Nanobody variants against an ArsR family regulator

The target was an ArsR family transcriptional regulator from Acetobacteraceae: MSSAVRRALLEDRRWFVLDAIAQMADRRLNADIILMILRNMGRPAGVDDIREDLEHLEREGCVTLERMNVSPGRSLWVATLTAEGLQVRDNTREVPGVALRRPL

The starting binder was a nanobody of 122 residues: QWQLVESGGGLVQAGGSLRLSCTASGFTLSTFVMGWYRQTAGNEREWVAFIGPEGITIYADSVKGRFTISRDNAKNTVYLQMNSLKPEDTAVYYCAAGDLNRLVTTGGADYWGQGTPVTVSS

Co-folded model of the target and the binder:
Amino acid sequence: MSSAVRRALLEDRRWFVLDAIAQMADRRLNADIILMILRNMGRPAGVDDIREDLEHLEREGCVTLERMNVSPGRSLWVATLTAEGLQVRDNTREVPGVALRRPL
Amino acid sequence: QWQLVESGGGLVQAGGSLRLSCTASGFTLSTFVMGWYRQTAGNEREWVAFIGPEGITIYADSVKGRFTISRDNAKNTVYLQMNSLKPEDTAVYYCAAGDLNRLVTTGGADYWGQGTPVTVSS
């Protein structure tokens, strides 16, 4: 698989992460549910992939992240969409590493 | 007064199909995550499927490929098409509306239906 195809698939997945959070009334969604949504769409992803995506989106100002220790060795990540993140999902703002239009 | 009313439950042979419906009155479904739980006697309710306002879906592993959730906002209704039914699908099925995080993690919905019983005989 070419590096351009890998980059495009990554950028599409990150757009779907934003889209999933945007559909929530309070614009908040935990990472485990984001992973379920992606897998139900037939997009392969692991926990580490989603956490990397969310960290990238946080660095770009698209989400804020809460990382909560729910038991020893287990943490729950909850993402909240920012106004800038909603603009990126709606394709009215661009950030590196996120698809510029709704993927197919 | 607001209500969620389920219908379409009943008795069916293993391998058969049922379509459940859930219609809201007194409020509009279009902005809620909607979905279904089920409960067998002596057990906690477990989530089955949810659908977001713009059509994202999740399914429990036990029903993937057999059940399909859909919504018709014009009819204020959500549906669960249940195919290839198994005896272990026997339960009371409840419609729910709310926030997806709470629906999946704690079973806390803003609105609950009364339940519709489904029995799958072998």
């Amino acid at each position: 698989m070419s590096s351009a195809v890998r980059r495009a698939l990554l950028e599409d997945r990150r757009w779907f992460v934003l889209d999933a959070i945007a559909q929530m009334a309070d614009r908040r969604l935990n990472a485990d549910i984001i992973l379920m949504i992606l897998r139900n769409m037939g997009r392969p992803a692991g926990v580490d992939d989603i956490r990397e995506d969310l960290e990238h989106l946080e660095r770009e100002g698209c989400v804020t992240l809460e990382r909560m220790n729910v038991s020893p060795g287990r943490s729950l990540w909850v993402a909240t969409l920012t106004a800038e993140g909603l603009q990126v999902r709606d394709n009215t703002r661009e950030v590196p590493g996120v698809a510029l239009r709704r993927p197919l | 007064q607001w209500q969620l009313v389920e219908s379409g439950g009943g008795l069916v042979q293993a391998g058969g199909s049922l379509r459940l419906s859930c219609t809201a009155s007194g409020f509009t479904l279009s902005t809620f995550v909607m979905g279904w739980y089920r409960q067998t006697a002596g057990n906690e309710r477990e989530w089955v499927a949810f659908i977001g306002p713009e059509g994202i879906t999740i399914y429990a592993d036990s029903v993937k490929g057999r059940f399909t959730i859909s919504r018709d906002n014009a009819k204020n209704t959500v549906y669960l098409q249940m195919n290839s039914l198994k005896p272990e699908d026997t339960a009371v099925y409840y419609c729910a509306a709310g926030d997806l995080n709470r629906l999946v993690t704690t079973g806390g919905a803003d609105y609950w239906g009364q339940g519709t019983p489904v029995t799958v005989s072998s």

The site combined a hydrophobic patch, made of the target's M24, L29, I33, M36 and I37, with polar residues including Q23, N30 and R89. Most of these lay in helices, with M24 in a loop and L29 and N30 in a strand. The nanobody met them mainly through its CDR2 and CDR3 loops. Numbering is sequential along each chain and follows no antibody scheme.

All structures here were modeled, so every effect on binding is a prediction rather than a measurement. Each trial made one replacement in the baseline, meaning the best design so far.

Trial 1 computed I56→S against the starting baseline, and the result was strongly negative for binding. In CDR2, I56 had rested against the target's Q23 and I37 and made a backbone hydrogen bond to Q23. The serine variant could not be placed reliably, perhaps because a small polar group left that packing space unfilled.

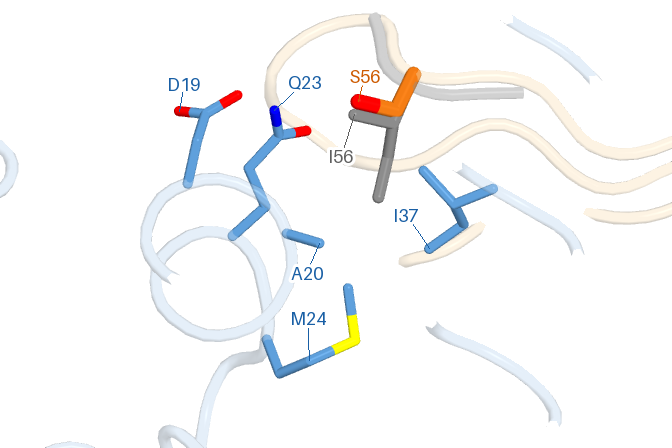
I56→S laid onto the baseline pose near target Q23 and I37, with the old side chain gray, the new one orange and target residues blue. The close-ups each come from a single predicted structure, whose polar contacts are dashed; the discussion ignores those that don't recur across predictions.

Trial 2 made I56→Y, and in the model this variant seemed to bind far less strongly than the baseline. Tyrosine offered plenty of packing surface, but no dependable complex emerged. Its broad ring may have been a poor match for the space between target Q23 and I37.

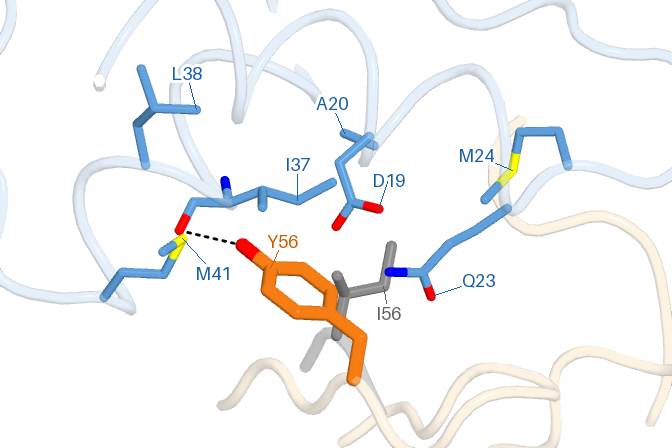
I56→Y among target residues including Q23, I37 and M41.

With V33→Y in trial 3, predicted affinity fell sharply. This CDR1 valine had leaned on the target's M24. The variant's placement was uncertain, though crowding by the much larger tyrosine was a plausible cause.

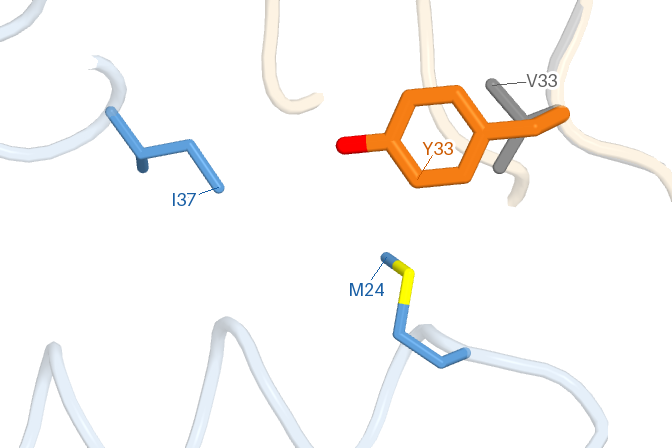
V33→Y superimposed on the baseline pose beside target M24 and I37.

Trial 4 gave reason to expect that I56→R would make binding much weaker. Arginine brought a long, charged side chain to the spot where isoleucine had touched target I37. Burying a charge is costly, which might explain why the model found no convincing arrangement.

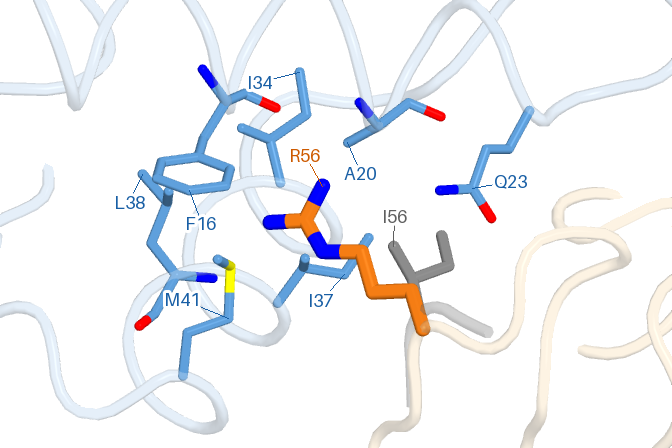
I56→R laid onto the baseline pose near target F16, Q23, I37 and M41.

Versus the baseline, the I56→G variant of trial 5 was predicted to be much the weaker binder. Glycine removed the side chain that had met target Q23 and I37, and left no trustworthy pose. Together, the four replacements suggested that this position depended on both the shape and the hydrophobicity of isoleucine.

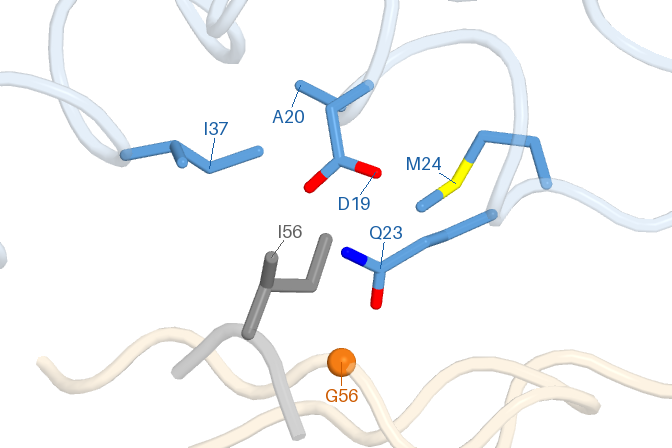
I56→G with target A20, Q23 and I37.

In trial 6, the computed effect of E54→N was negative for binding. The CDR2 glutamate had formed a salt bridge with target R89 and a backbone hydrogen bond to Q23. Asparagine lost both while still touching Q23. Removing a negative charge near target D19 apparently did not compensate, nor did a new contact between binder K64 and target N40.

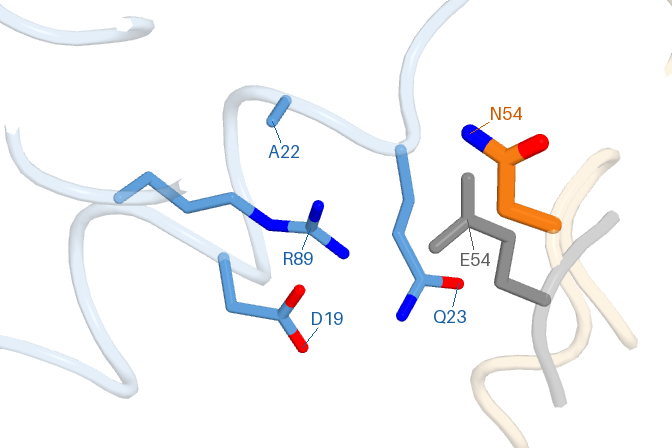
E54→N with target D19, Q23 and R89.

The N101→L variant of trial 7 appeared, as modeled, to bind far less strongly than the baseline. In CDR3, N101 had hydrogen bonded to the backbone of target R28 and N30 and to the N30 side chain, while lying against target L29. Leucine's side chain is similar in size but cannot make those bonds, a likely reason that no reliable pose resulted.

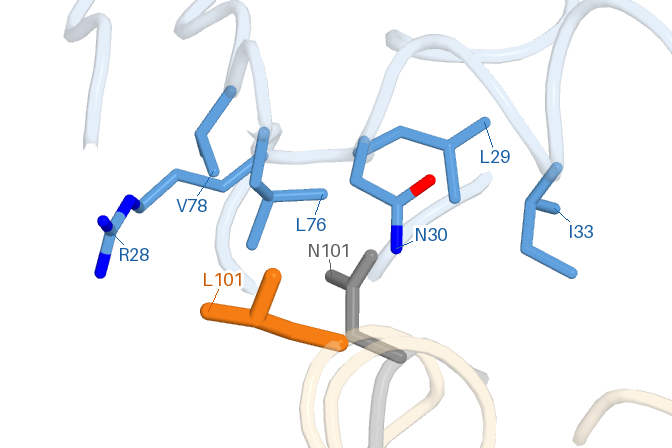
N101→L beside target R28, L29, N30 and I33.

With E54→D in trial 8, affinity was expected to drop steeply. Aspartate kept the charge on a shorter side chain, and the complex could not be modeled with confidence. It may have fallen short of target R89 while still being repelled by D19.

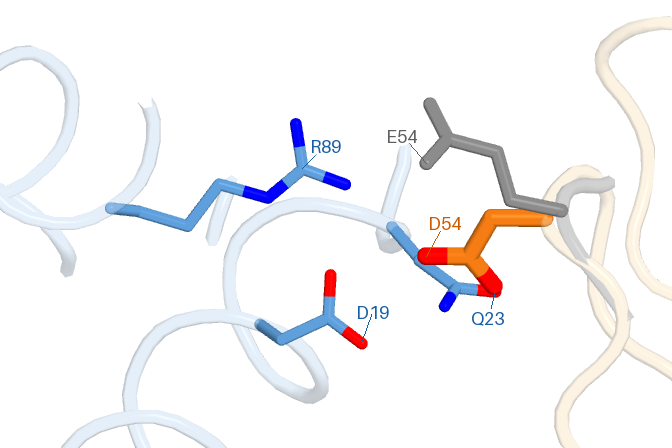
E54→D overlaid on the baseline pose with target D19, Q23 and R89.

There was reason to expect that I58→T, in trial 9, would weaken binding greatly. I58 in CDR2 had covered the target's M36 and I37. Threonine, smaller and more polar, probably offered that oily surface too little, and the variant had no clear placement.

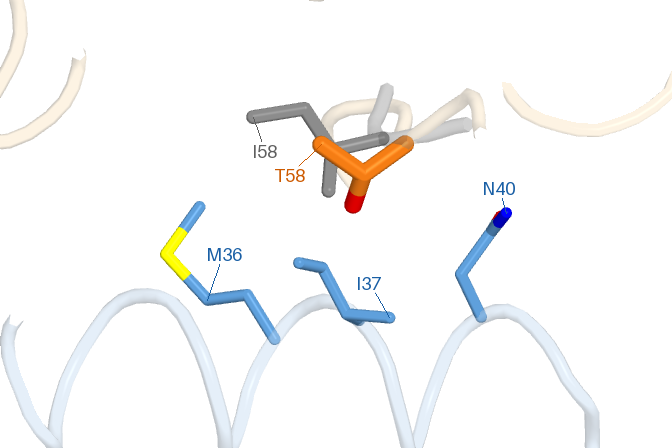
I58→T facing target M36, I37 and N40.

Trial 10 made I58→P, predicted to be a far weaker binder than the baseline. The model settled on no credible complex. Proline may have both shortened the reach toward target M36 and I37 and distorted the binder's backbone.

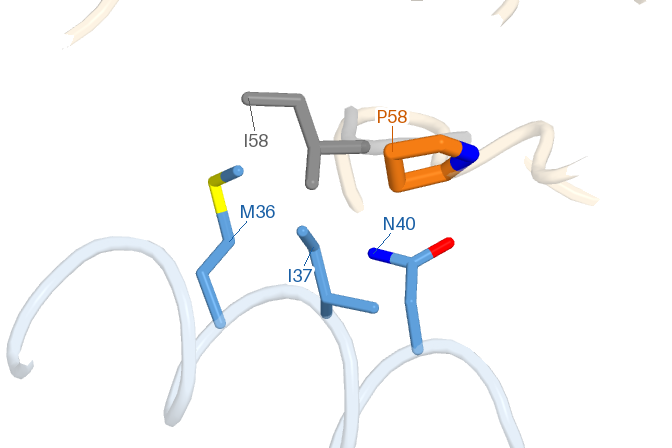
I58→P facing target M36, I37 and N40.

Computed against the baseline, G52→T in trial 11 was strongly negative for binding. This CDR2 glycine had only grazed target Q23, and the variant's pose was uncertain, so contacts explained little. The loop may have lacked room for a branched side chain.

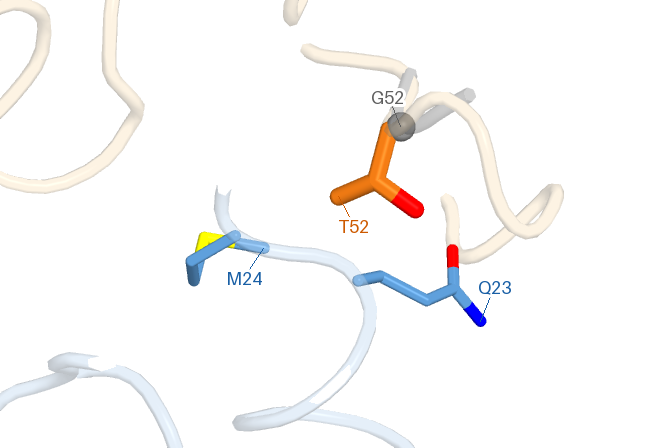
G52→T laid onto the baseline pose near target Q23 and M24.

In trial 12, N101→Y seemed in the model to bind much less strongly than the baseline. No dependable pose was found. Tyrosine can hydrogen bond, but one hydroxyl at the end of a ring probably could not reproduce the compact amide's bonds to target R28 and N30.

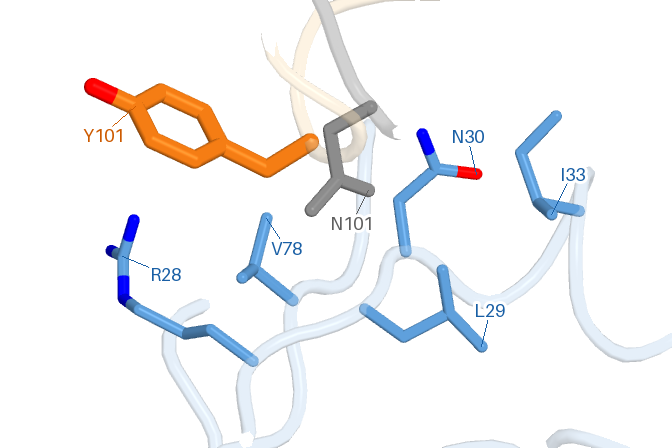
N101→Y beside target R28, L29, N30 and I33.

With P53→R in trial 13, predicted affinity increased. The CDR2 proline had only brushed target Q23. Arginine lay against Q23, M24 and A25 and formed a hydrogen bond between its own backbone and that of Q23, while binder I56 gained contact with target M41. A freer backbone and longer side chain apparently outweighed the nearby positive charge of target R27. R53 joined the baseline.

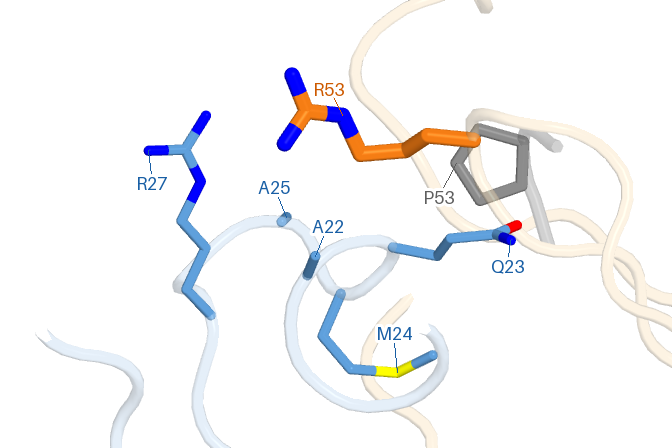
P53→R with target Q23, M24, A25 and R27.

Trial 14 gave grounds to expect that I58→L would make binding stronger. Isoleucine in this baseline touched target M36, I37 and N40, and leucine touched the same three, while the binder's framework W47 lost contact with M36. Those contacts did not explain the gain, though leucine's different branching may have fitted the helix more comfortably. L58 was carried forward alongside R53.

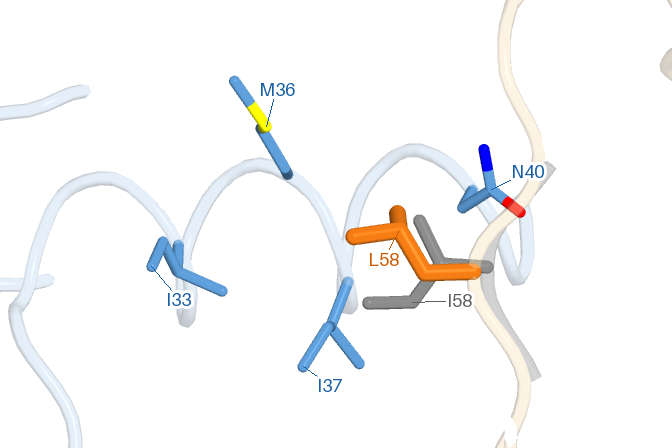
I58→L with target I33, M36, I37 and N40.

Versus that baseline, N101→W in trial 15 was predicted to give a far weaker binder. The variant could not be positioned reliably. Like leucine and tyrosine, tryptophan lacked the small amide that had bonded to target R28 and N30, and its bulk may have added crowding.

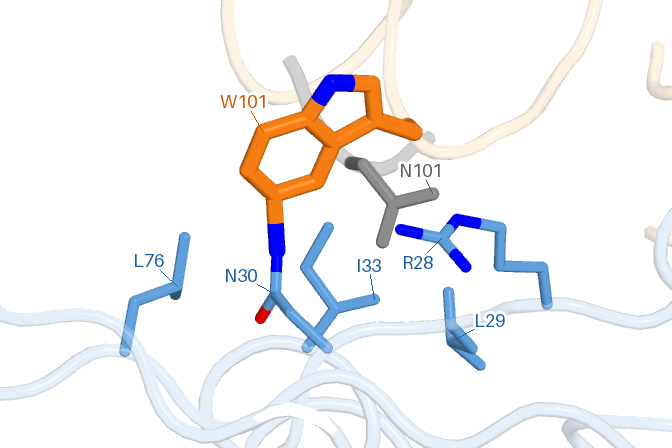
N101→W beside target R28, L29, N30 and I33.

Trial 16 computed E54→N on the updated baseline, with a strongly negative result for binding. The replacement again removed the charge that paired with target R89, but this time no convincing complex remained. The contacts did not show why the penalty was larger than in trial 6.

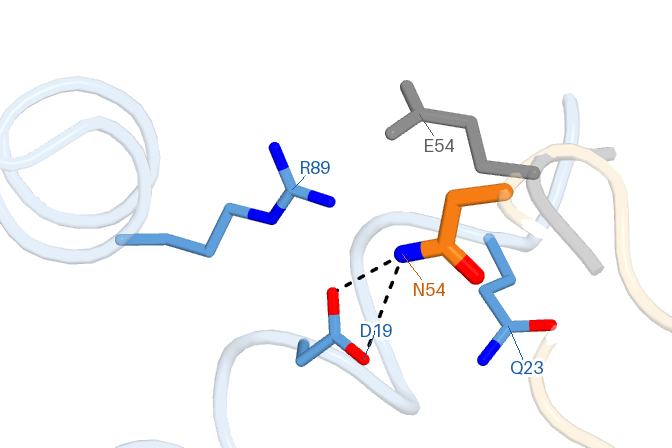
E54→N near target D19, Q23 and R89.

Trial 17 made L29→F in the binder's CDR1, and the modeled variant seemed to bind more strongly than the baseline. Neither residue had a consistent contact with the target. Elsewhere, binder W47 regained target M36, and binder R53 lost a hydrogen bond to the backbone of target M24. The benefit was presumably indirect, perhaps from phenylalanine supporting the nanobody's own loops. F29 was kept.

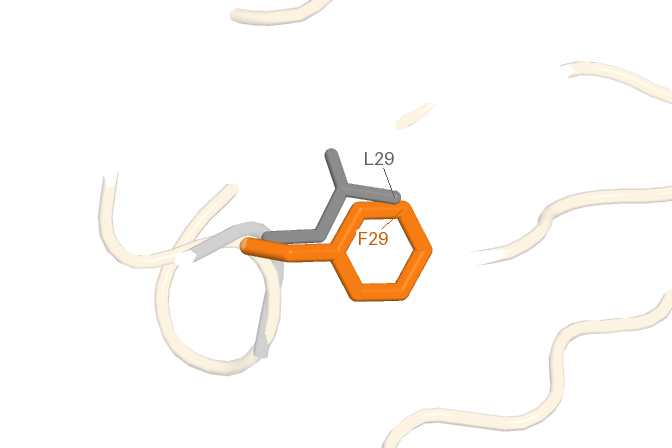
Binder L29→F, with no target residue near enough to be drawn.

With Y59→I in trial 18, affinity was expected to stay about the same. Both residues at this CDR2 position hydrogen bonded to target N40 through their backbone, which probably made the side chain's identity unimportant. The baseline kept Y59.

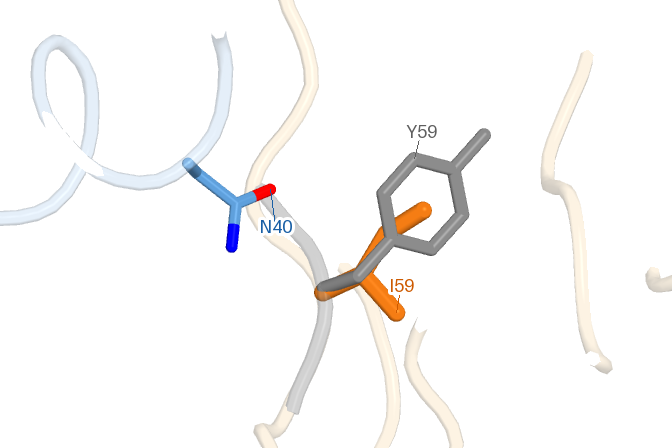
Y59→I next to target N40.

In trial 19, there was reason to expect that E54→R would make binding weaker. Arginine kept the backbone hydrogen bond to target Q23, shifted its packing to A22 and formed a salt bridge with D90, but it faced R89 with a like charge. Binder R53 traded its backbone bond with target Q23 for bonds to the A22 and M24 backbones and packing against M24, and binder L100 lost contact with target L29. The new interactions apparently did not repay the losses, and E54 stayed.

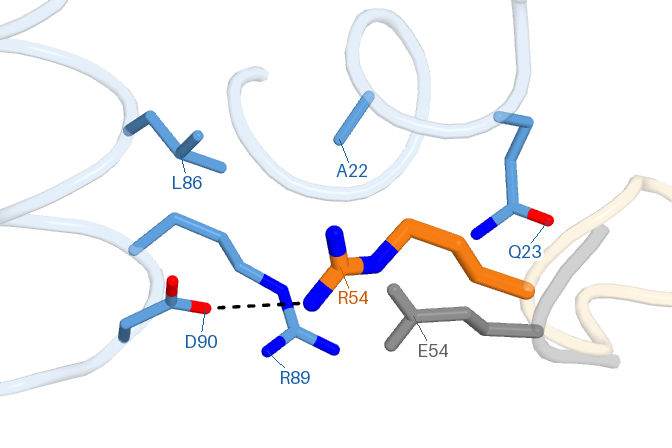
E54→R with target A22, Q23, R89 and D90.

The best design overall carried L29→F, P53→R and I58→L. It had a confidently modeled interface and was predicted to bind far better than the start.

Its sequence was: QWQLVESGGGLVQAGGSLRLSCTASGFTFSTFVMGWYRQTAGNEREWVAFIGREGITLYADSVKGRFTISRDNAKNTVYLQMNSLKPEDTAVYYCAAGDLNRLVTTGGADYWGQGTPVTVSS

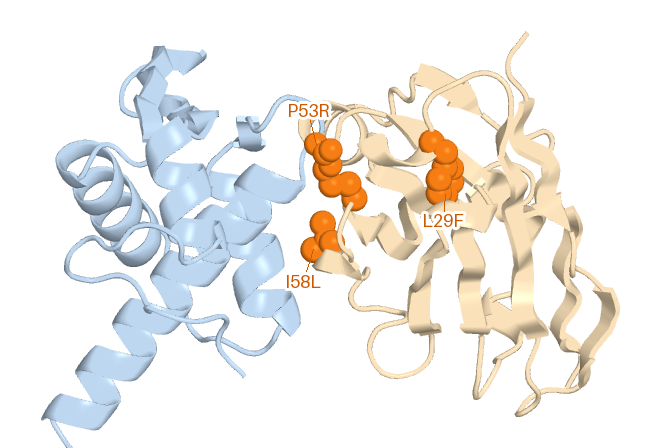
The final complex, with the target pale blue, the binder pale orange and the side chains that differ from the start as orange spheres.

For this target, the predictions favored closely fitting aliphatic side chains over the hydrophobic patch: isoleucine at binder position 56 against target A20, Q23, I37 and M41, leucine at 58 against M36, I37 and N40, and a compact valine at 33 against M24. Binder W47, L100 and V104 covered more of the patch, though they were never varied.

Around that patch, the models favored asparagine at binder position 101 to bond with the target's R28 and N30, glutamate at 54 to reach R89, and arginine over proline at 53, alongside Q23. Phenylalanine was preferred at binder position 29, away from the interface, and position 59 tolerated isoleucine. The predictions argued against tiny, polar, charged or aromatic residues at 56, threonine or proline at 58, added bulk at 33 or 52, shortening or reversing the charged side chain at 54, and exchanging the amide at 101 for a hydrophobic or aromatic group.